# Side-chain choices in a minibinder against a Strongyloidea C-type lectin

The binder covered a patch of aromatic side chains on the strands of a C-type lectin domain-containing protein from Strongyloidea, bordered by loops bearing mostly nonpolar residues. All structures and effects described here were predicted computationally, and none was tested in an experiment.

Target sequence: MSELHFQRTDSNDAPLAIQTCPAGFTRSGDACYYVEIEKLDFPSAVIRCSQKGGTIFSPTSLEQWDVTSMTPAYFWTWTGIVQQTDVEEPHFKGPGAVDFFRNWLVKPFTVAANGWSIASKCAAFYNTGIGSSNYVFFYPCTSLYHSICQKNFDTDI

Starting binder: GEEQRRMAEALIRALDEAIREIEENSSPEDEEAQRYLSNLREFRDEAEKLKDSGVSEEEALAMLMALGMIARIIMREFRRRLREQ

The predicted pose of the binder on its target:
């Protein structure tokens, strides 16, 4: 009597090819994205993304950041980048870790030169439609902009 | 308020001058020049709205400042391109 001992071995990486995006989201690389056409303030955009089963844009790699080039030209679009006080560094609201300083509107980077103030704590980018020109700047979080909702596939990172 | 209107009007004048410069130095078939124009025309429309908009003055000033900075970058790139032709 021979017994087949083949076990399905799960790798540390779930098979990305078999995971699908939620309805309305589009896959790009290792995540799903939804460009919200309704202009919303930043807190409302965060809530809208949560209601769709995702988060506000929070890229963990430069590949994910490059999704910004897929937004329609002439959109102002919220990033997940915030800075609440003048004694902290800008960071993603969520697990994002991409060094976004390469795309700041004003270089060399300082937050004040790029619009940060107590009245302007949320960052958005503008897509010129010209090459990879997605300039990031701080705006009042009450501004009404488009947004990107993101849902990563079920893998621990 | 008055600072908001003054900044918007100054930006509109600068954008009209920039648009004219591109139009006078490019053909309608130059697709990249047309993209520069599209950006500046969008900025002009936005500046008109911000001149007397119901948004806070802080929000309007922040947007007007960003539009001006982006427009200057666009014009710098257009002028560089023109010299290289």
């Amino acid at each position: 009597m021979s017994e087949l001992h083949f076990q399905r071995t799960d790798s540390n990486d779930a098979p990305l090819a078999i995971q699908t995006c939620p309805a309305g989201f589009t896959r790009s690389g290792d995540a799903c994205y939804y460009v919200e056409i309704e202009k919303l303030d930043f807190p409302s955009a965060v809530i809208r993304c949560s209601q769709k089963g995702g988060t506000i844009f929070s890229p963990t790699s430069l590949e994910q950041w490059d999704v910004t080039s897929m937004t329609p030209a002439y959109f102002w679009t919220w990033t997940g980048i915030v800075q609440q006080t003048d004694v902290e560094e800008p960071h993603f609201k969520g697990p994002g870790a991409v060094d976004f300083f390469r795309n700041w509107l004003v270089k060399p980077f300082t937050v004040a030169a790029n619009g940060w103030s107590i009245a302007s704590k949320c960052a958005a980018f503008y897509n010129t439609g010209i090459g990879s020109s997605n300039y990031v700047f701080f705006y009042p979080c009450t501004s009404l902009y488009h947004s990107i909702c993101q849902k990563n596939f079920d893998t621990d990172i | 308020g008055e600072e908001q209107r003054r900044m918007a009007e100054a930006l509109i004048r600068a954008l009209d001058e920039a648009i004219r410069e591109i139009e006078e130095n490019s053909s309608p078939e130059d697709e990249e020049a047309q993209r520069y124009l599209s950006n500046l025309r969008e900025f002009r429309d936005e500046a008109e709205k911000l001149k007397d908009s119901g948004v806070s003055e802080e929000e309007a000033l922040a947007m007007l400042m960003a539009l001006g900075m982006i427009a200057r970058i666009i014009m710098r790139e257009f002028r560089r391109r023109l010299r290289e032709q």

Binder helix 2 lay against target Y74, W76, Y126 and the loop from T128 to I130. Helix 3 shared W76 and Y126 and extended over target L105, Y135, F137, Y139 and P140. Each mutant was made from, and compared with, the best design so far, called the template.

## Where the helices met the aromatic patch

The first mutant carried I70->A, at a helix 3 residue that had rested against target L105 and Y126. Think of it as a large downgrade to predicted binding. No reliable bound arrangement emerged, probably because alanine was too short to fill the hydrophobic space between those side chains.

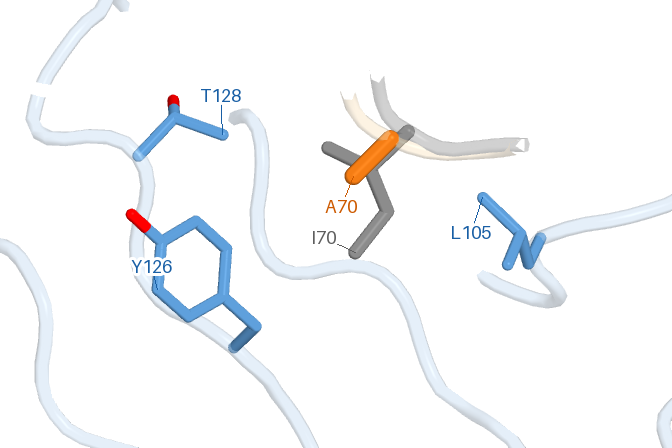
I70->A overlaid on the template's pose, with the old side chain gray, the new one orange, and target L105, Y126 and T128 blue. Here and below, any dashes link polar atoms that lie close in one sampled model; only those that persist from model to model count as bonds in the text.

N39->L and A62->H came together. Binder N39 had touched target Y74 and T128 and hydrogen-bonded to Y126 and the T128 backbone, while binder A62 had sat against target P140. Against the template, the pair likely lost on binding by a wide margin. The binder could not be placed with confidence. Leucine's side chain cannot form hydrogen bonds and histidine needs more room than alanine, so either mutation could have been responsible.

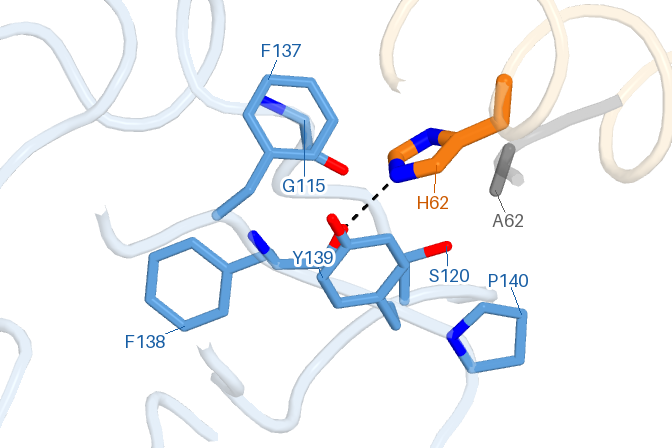
A62->H near target S120, F137, Y139 and P140.

F43->I replaced a helix 2 ring that had leaned on target W76 and Y126. This variant gave a loss in predicted affinity. Isoleucine only grazed Y126, and target W76 gained contact with binder E46 while losing binder M63. A shorter, branched side chain apparently could not span the two aromatics.

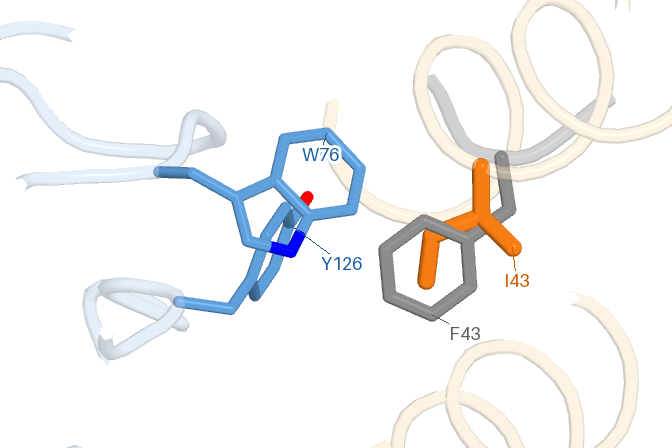
F43->I beside target W76 and Y126.

S38->M changed a helix 2 serine lying against target Y74. The binder with this mutation was predicted to be a stronger hit, and it became the template. Methionine also touched Y74, and binder I70 picked up target Y135. A small shift in seating may have helped, though the local contacts offered no clear explanation.

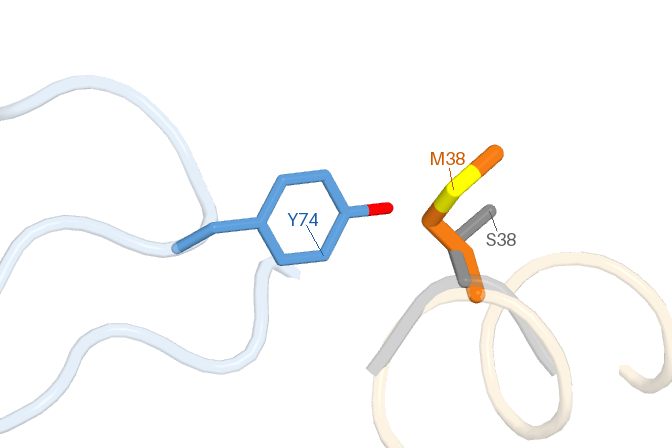
S38->M next to target Y74.

N39->H put a ring in place of the binder amide that had hydrogen-bonded to target Y126 and the T128 backbone. Think of this one as a major downgrade to modelled binding. Histidine kept those bonds and pressed against Y126, but binder F43 lost target W76 and binder I70 lost target Y135. Accommodating the larger ring seems to have disturbed packing elsewhere.

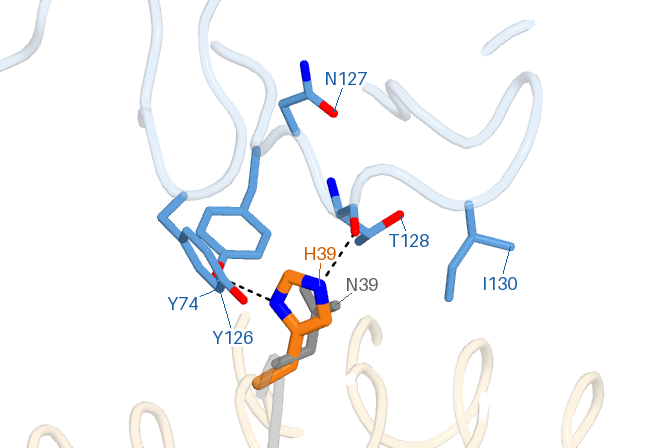
N39->H among target Y74, Y126, T128 and I130.

A66->W enlarged a helix 3 residue that had nestled against target F137 and Y139. Against the template, it likely lost heavily on binding. There was no dependable model of the complex, suggesting that the indole was too bulky to let the helix lie against the strands.

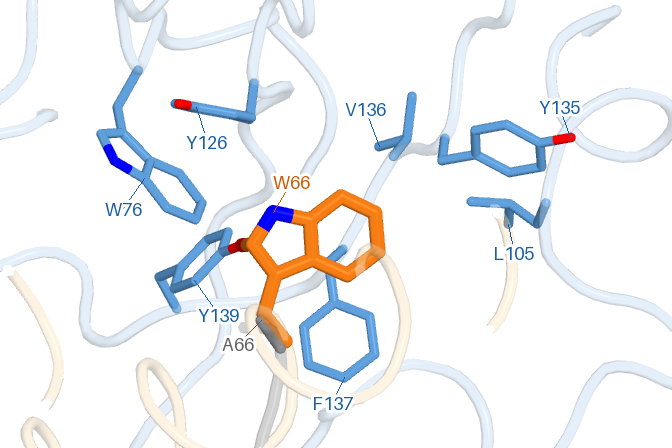
A66->W with target W76, L105, F137 and Y139.

## Around target W76 and Y126

F43->R put a positive charge where the binder's phenyl ring had met target W76 and Y126. The result was a steep loss in predicted affinity. No convincing binding mode remained. Arginine can stack on aromatic rings, but here its length and the cost of burying its charge probably outweighed that benefit.

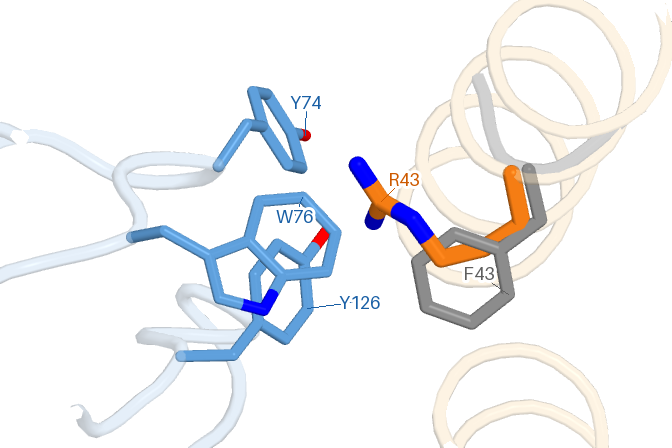
F43->R superimposed on the template's pose, with target Y74, W76 and Y126.

F43->Y added a hydroxyl to the same ring, again facing target W76 and Y126. The binder with tyrosine was a far weaker predicted hit than the template. Its position on the target became uncertain, perhaps because the ring's tip had neither room nor a hydrogen-bond partner for a hydroxyl.

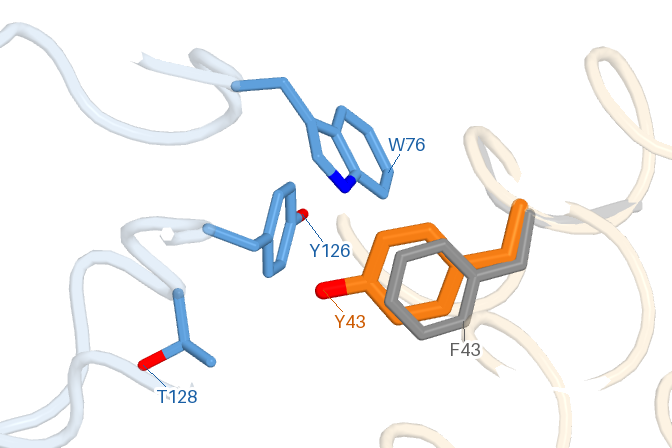
F43->Y laid over the template's pose beside target W76 and Y126.

N39->K placed a long, charged side chain where the binder's asparagine had engaged target Y74, Y126 and T128. Think of it as a severe downgrade to expected binding. Lysine retained only the Y74 contact, with no hydrogen bonds, and binder I70 lost target Y135. It presumably could not reproduce the short amide's geometry.

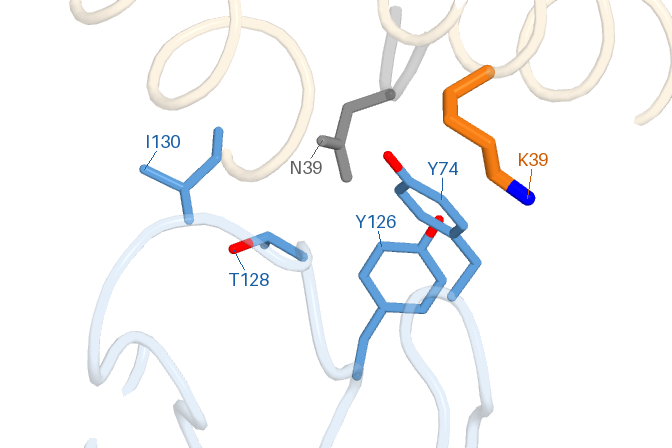
N39->K near target Y74, Y126, T128 and I130.

Another mutant combined F43->Y with A62->M. In the template, F43 had contacted target W76 and Y126, while A62 had just brushed target S120, F137, Y139 and P140. Against that template, the combination likely lost badly on binding. It yielded no trustworthy placement. Tyrosine alone had done the same, so little could be concluded about methionine.

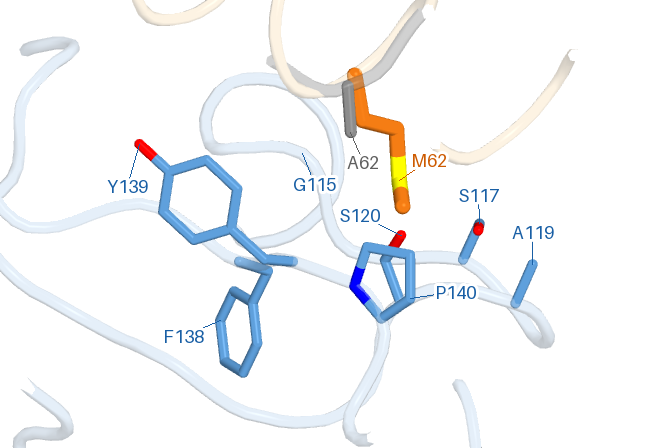
A62->M overlaid on the template's pose near target S120, Y139 and P140.

F43->W enlarged the binder ring that had sat against target W76 and Y126. This variant showed a large loss in predicted affinity. The complex could not be modelled reliably. Together with the tyrosine result, this suggested a site with little spare room, where being aromatic was not enough.

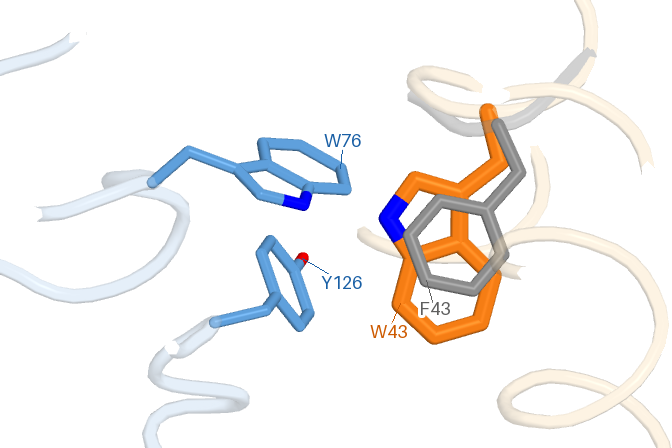
F43->W superimposed on the template's pose, with target W76 and Y126.

## The flanking loops and target Y74

Y36->K and A66->V changed both contacting helices. Binder Y36 had rested on target I130, and binder A66 on target F137 and Y139. The binder with both mutations was a stronger predicted hit and became the template, still carrying M38.

Lysine only skimmed target I130, while valine kept target F137 and traded Y139 for L105. Binder E42 gained target Y74, and binder E58 and M65 lost target A119 and F137, respectively. Valine plausibly filled a hollow too small for tryptophan, but neither mutation was tried alone, so neither could be given the credit.

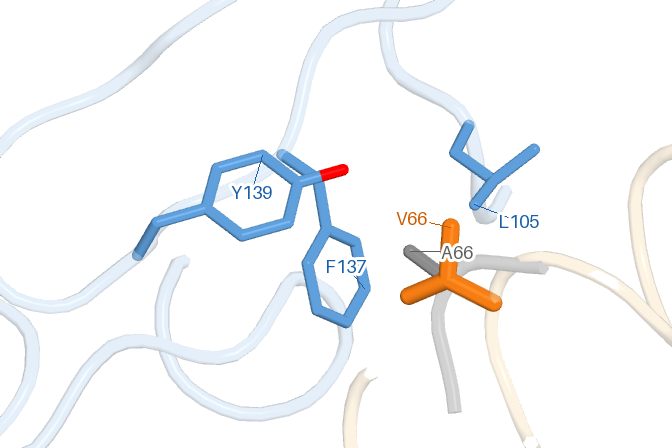
A66->V among target L105, F137 and Y139.

M38->G removed a binder side chain that had lain against target Y74. Think of it as an upgrade to predicted binding; it was carried forward with K36 and V66. Glycine hardly touched Y74, and binder R35 gained target G129. Helix 2 may have settled differently against that loop. The contacts did not explain why methionine beat serine and glycine then beat methionine, although the surrounding sequence had changed between those comparisons.

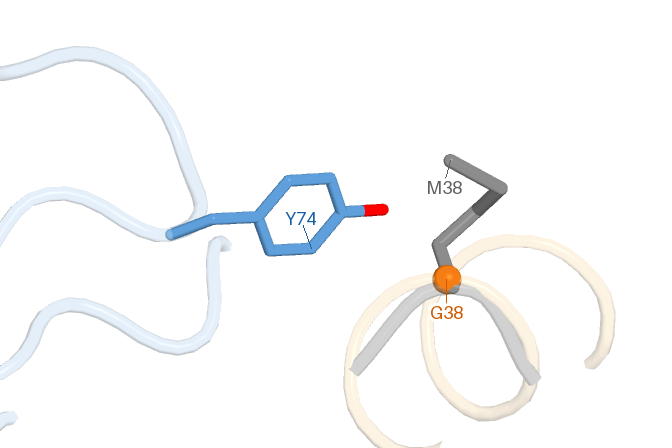
M38->G beside target Y74.

## The middle of the interface

F43->L put an aliphatic side chain where the binder's ring had bridged target W76 and Y126. Against the new template, it likely lost on binding by a long way. Leucine held only Y126. Binder E46 gained target W76, while binder E32 and I70 lost target I130 and Y135, respectively. As with isoleucine, hydrophobicity seemed unable to replace the ring's reach and flat shape.

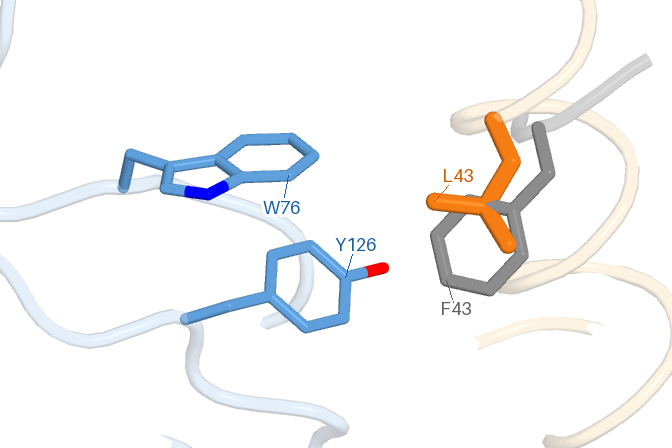
F43->L with target W76 and Y126.

N39->H was then made in this template, where asparagine had contacted target Y74, Y126 and T128. The variant brought a sharp drop in predicted affinity. The hydrogen bonds survived, but binder E32 and R35 came away from the target's I130 loop. The R35 backbone instead hydrogen-bonded to target Y74, and binder E77 met target I130. Histidine again appeared to preserve local bonding at the expense of the wider fit.

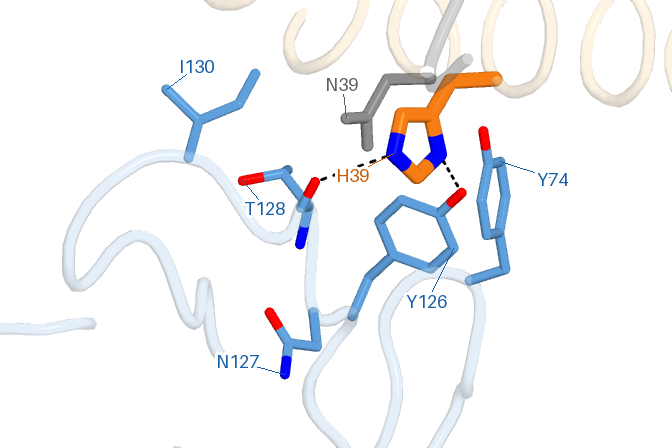
N39->H surrounded by target Y74, Y126, T128 and I130.

N39->H was also paired with M63->D. Binder N39 had bonded to target Y126 and T128, and binder M63, on helix 3, had lain against target W76 and Y139. The binder with this pair was computed to be a much weaker hit. No credible bound structure resulted. Burying aspartate among aromatics was probably costly, but histidine alone had already done great harm, so the effects could not be separated.

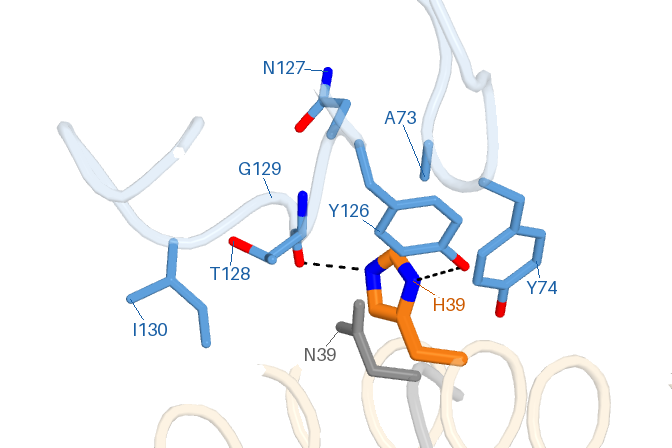
N39->H in the double mutant, near target Y74, Y126, T128 and G129.

## What this surface wanted from a binder

The best design carried Y36->K, S38->G and A66->V. It was predicted to bind far better than the start, with a confidently modelled interface.

Final binder: GEEQRRMAEALIRALDEAIREIEENSSPEDEEAQRKLGNLREFRDEAEKLKDSGVSEEEALAMLMVLGMIARIIMREFRRRLREQ

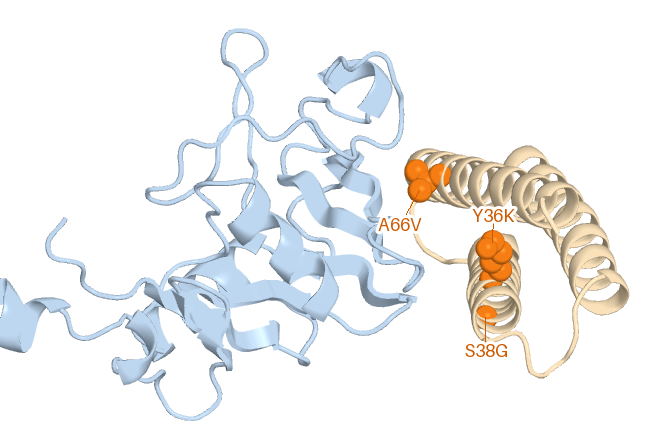
The whole final complex, with the target pale blue, the binder pale orange, and side chains that differ from the start as orange spheres.

The predictions favored three binder anchors: a compact amide at 39, hydrogen-bonded to target Y126 and the T128 backbone; phenylalanine at 43, spanning target W76 and Y126; and a substantial hydrophobic side chain at 70, against target L105, Y126 and Y135. Binder M63, L67, M69 and I73 completed the nonpolar face, though none was varied alone.

Around those anchors, the predictions preferred valine at 66 together with lysine at 36, and glycine at 38 in that background. They argued against alanine at 70, tryptophan at 66, and every replacement tried at 39 and 43, even histidine that kept the hydrogen bonds and tyrosine that kept the ring.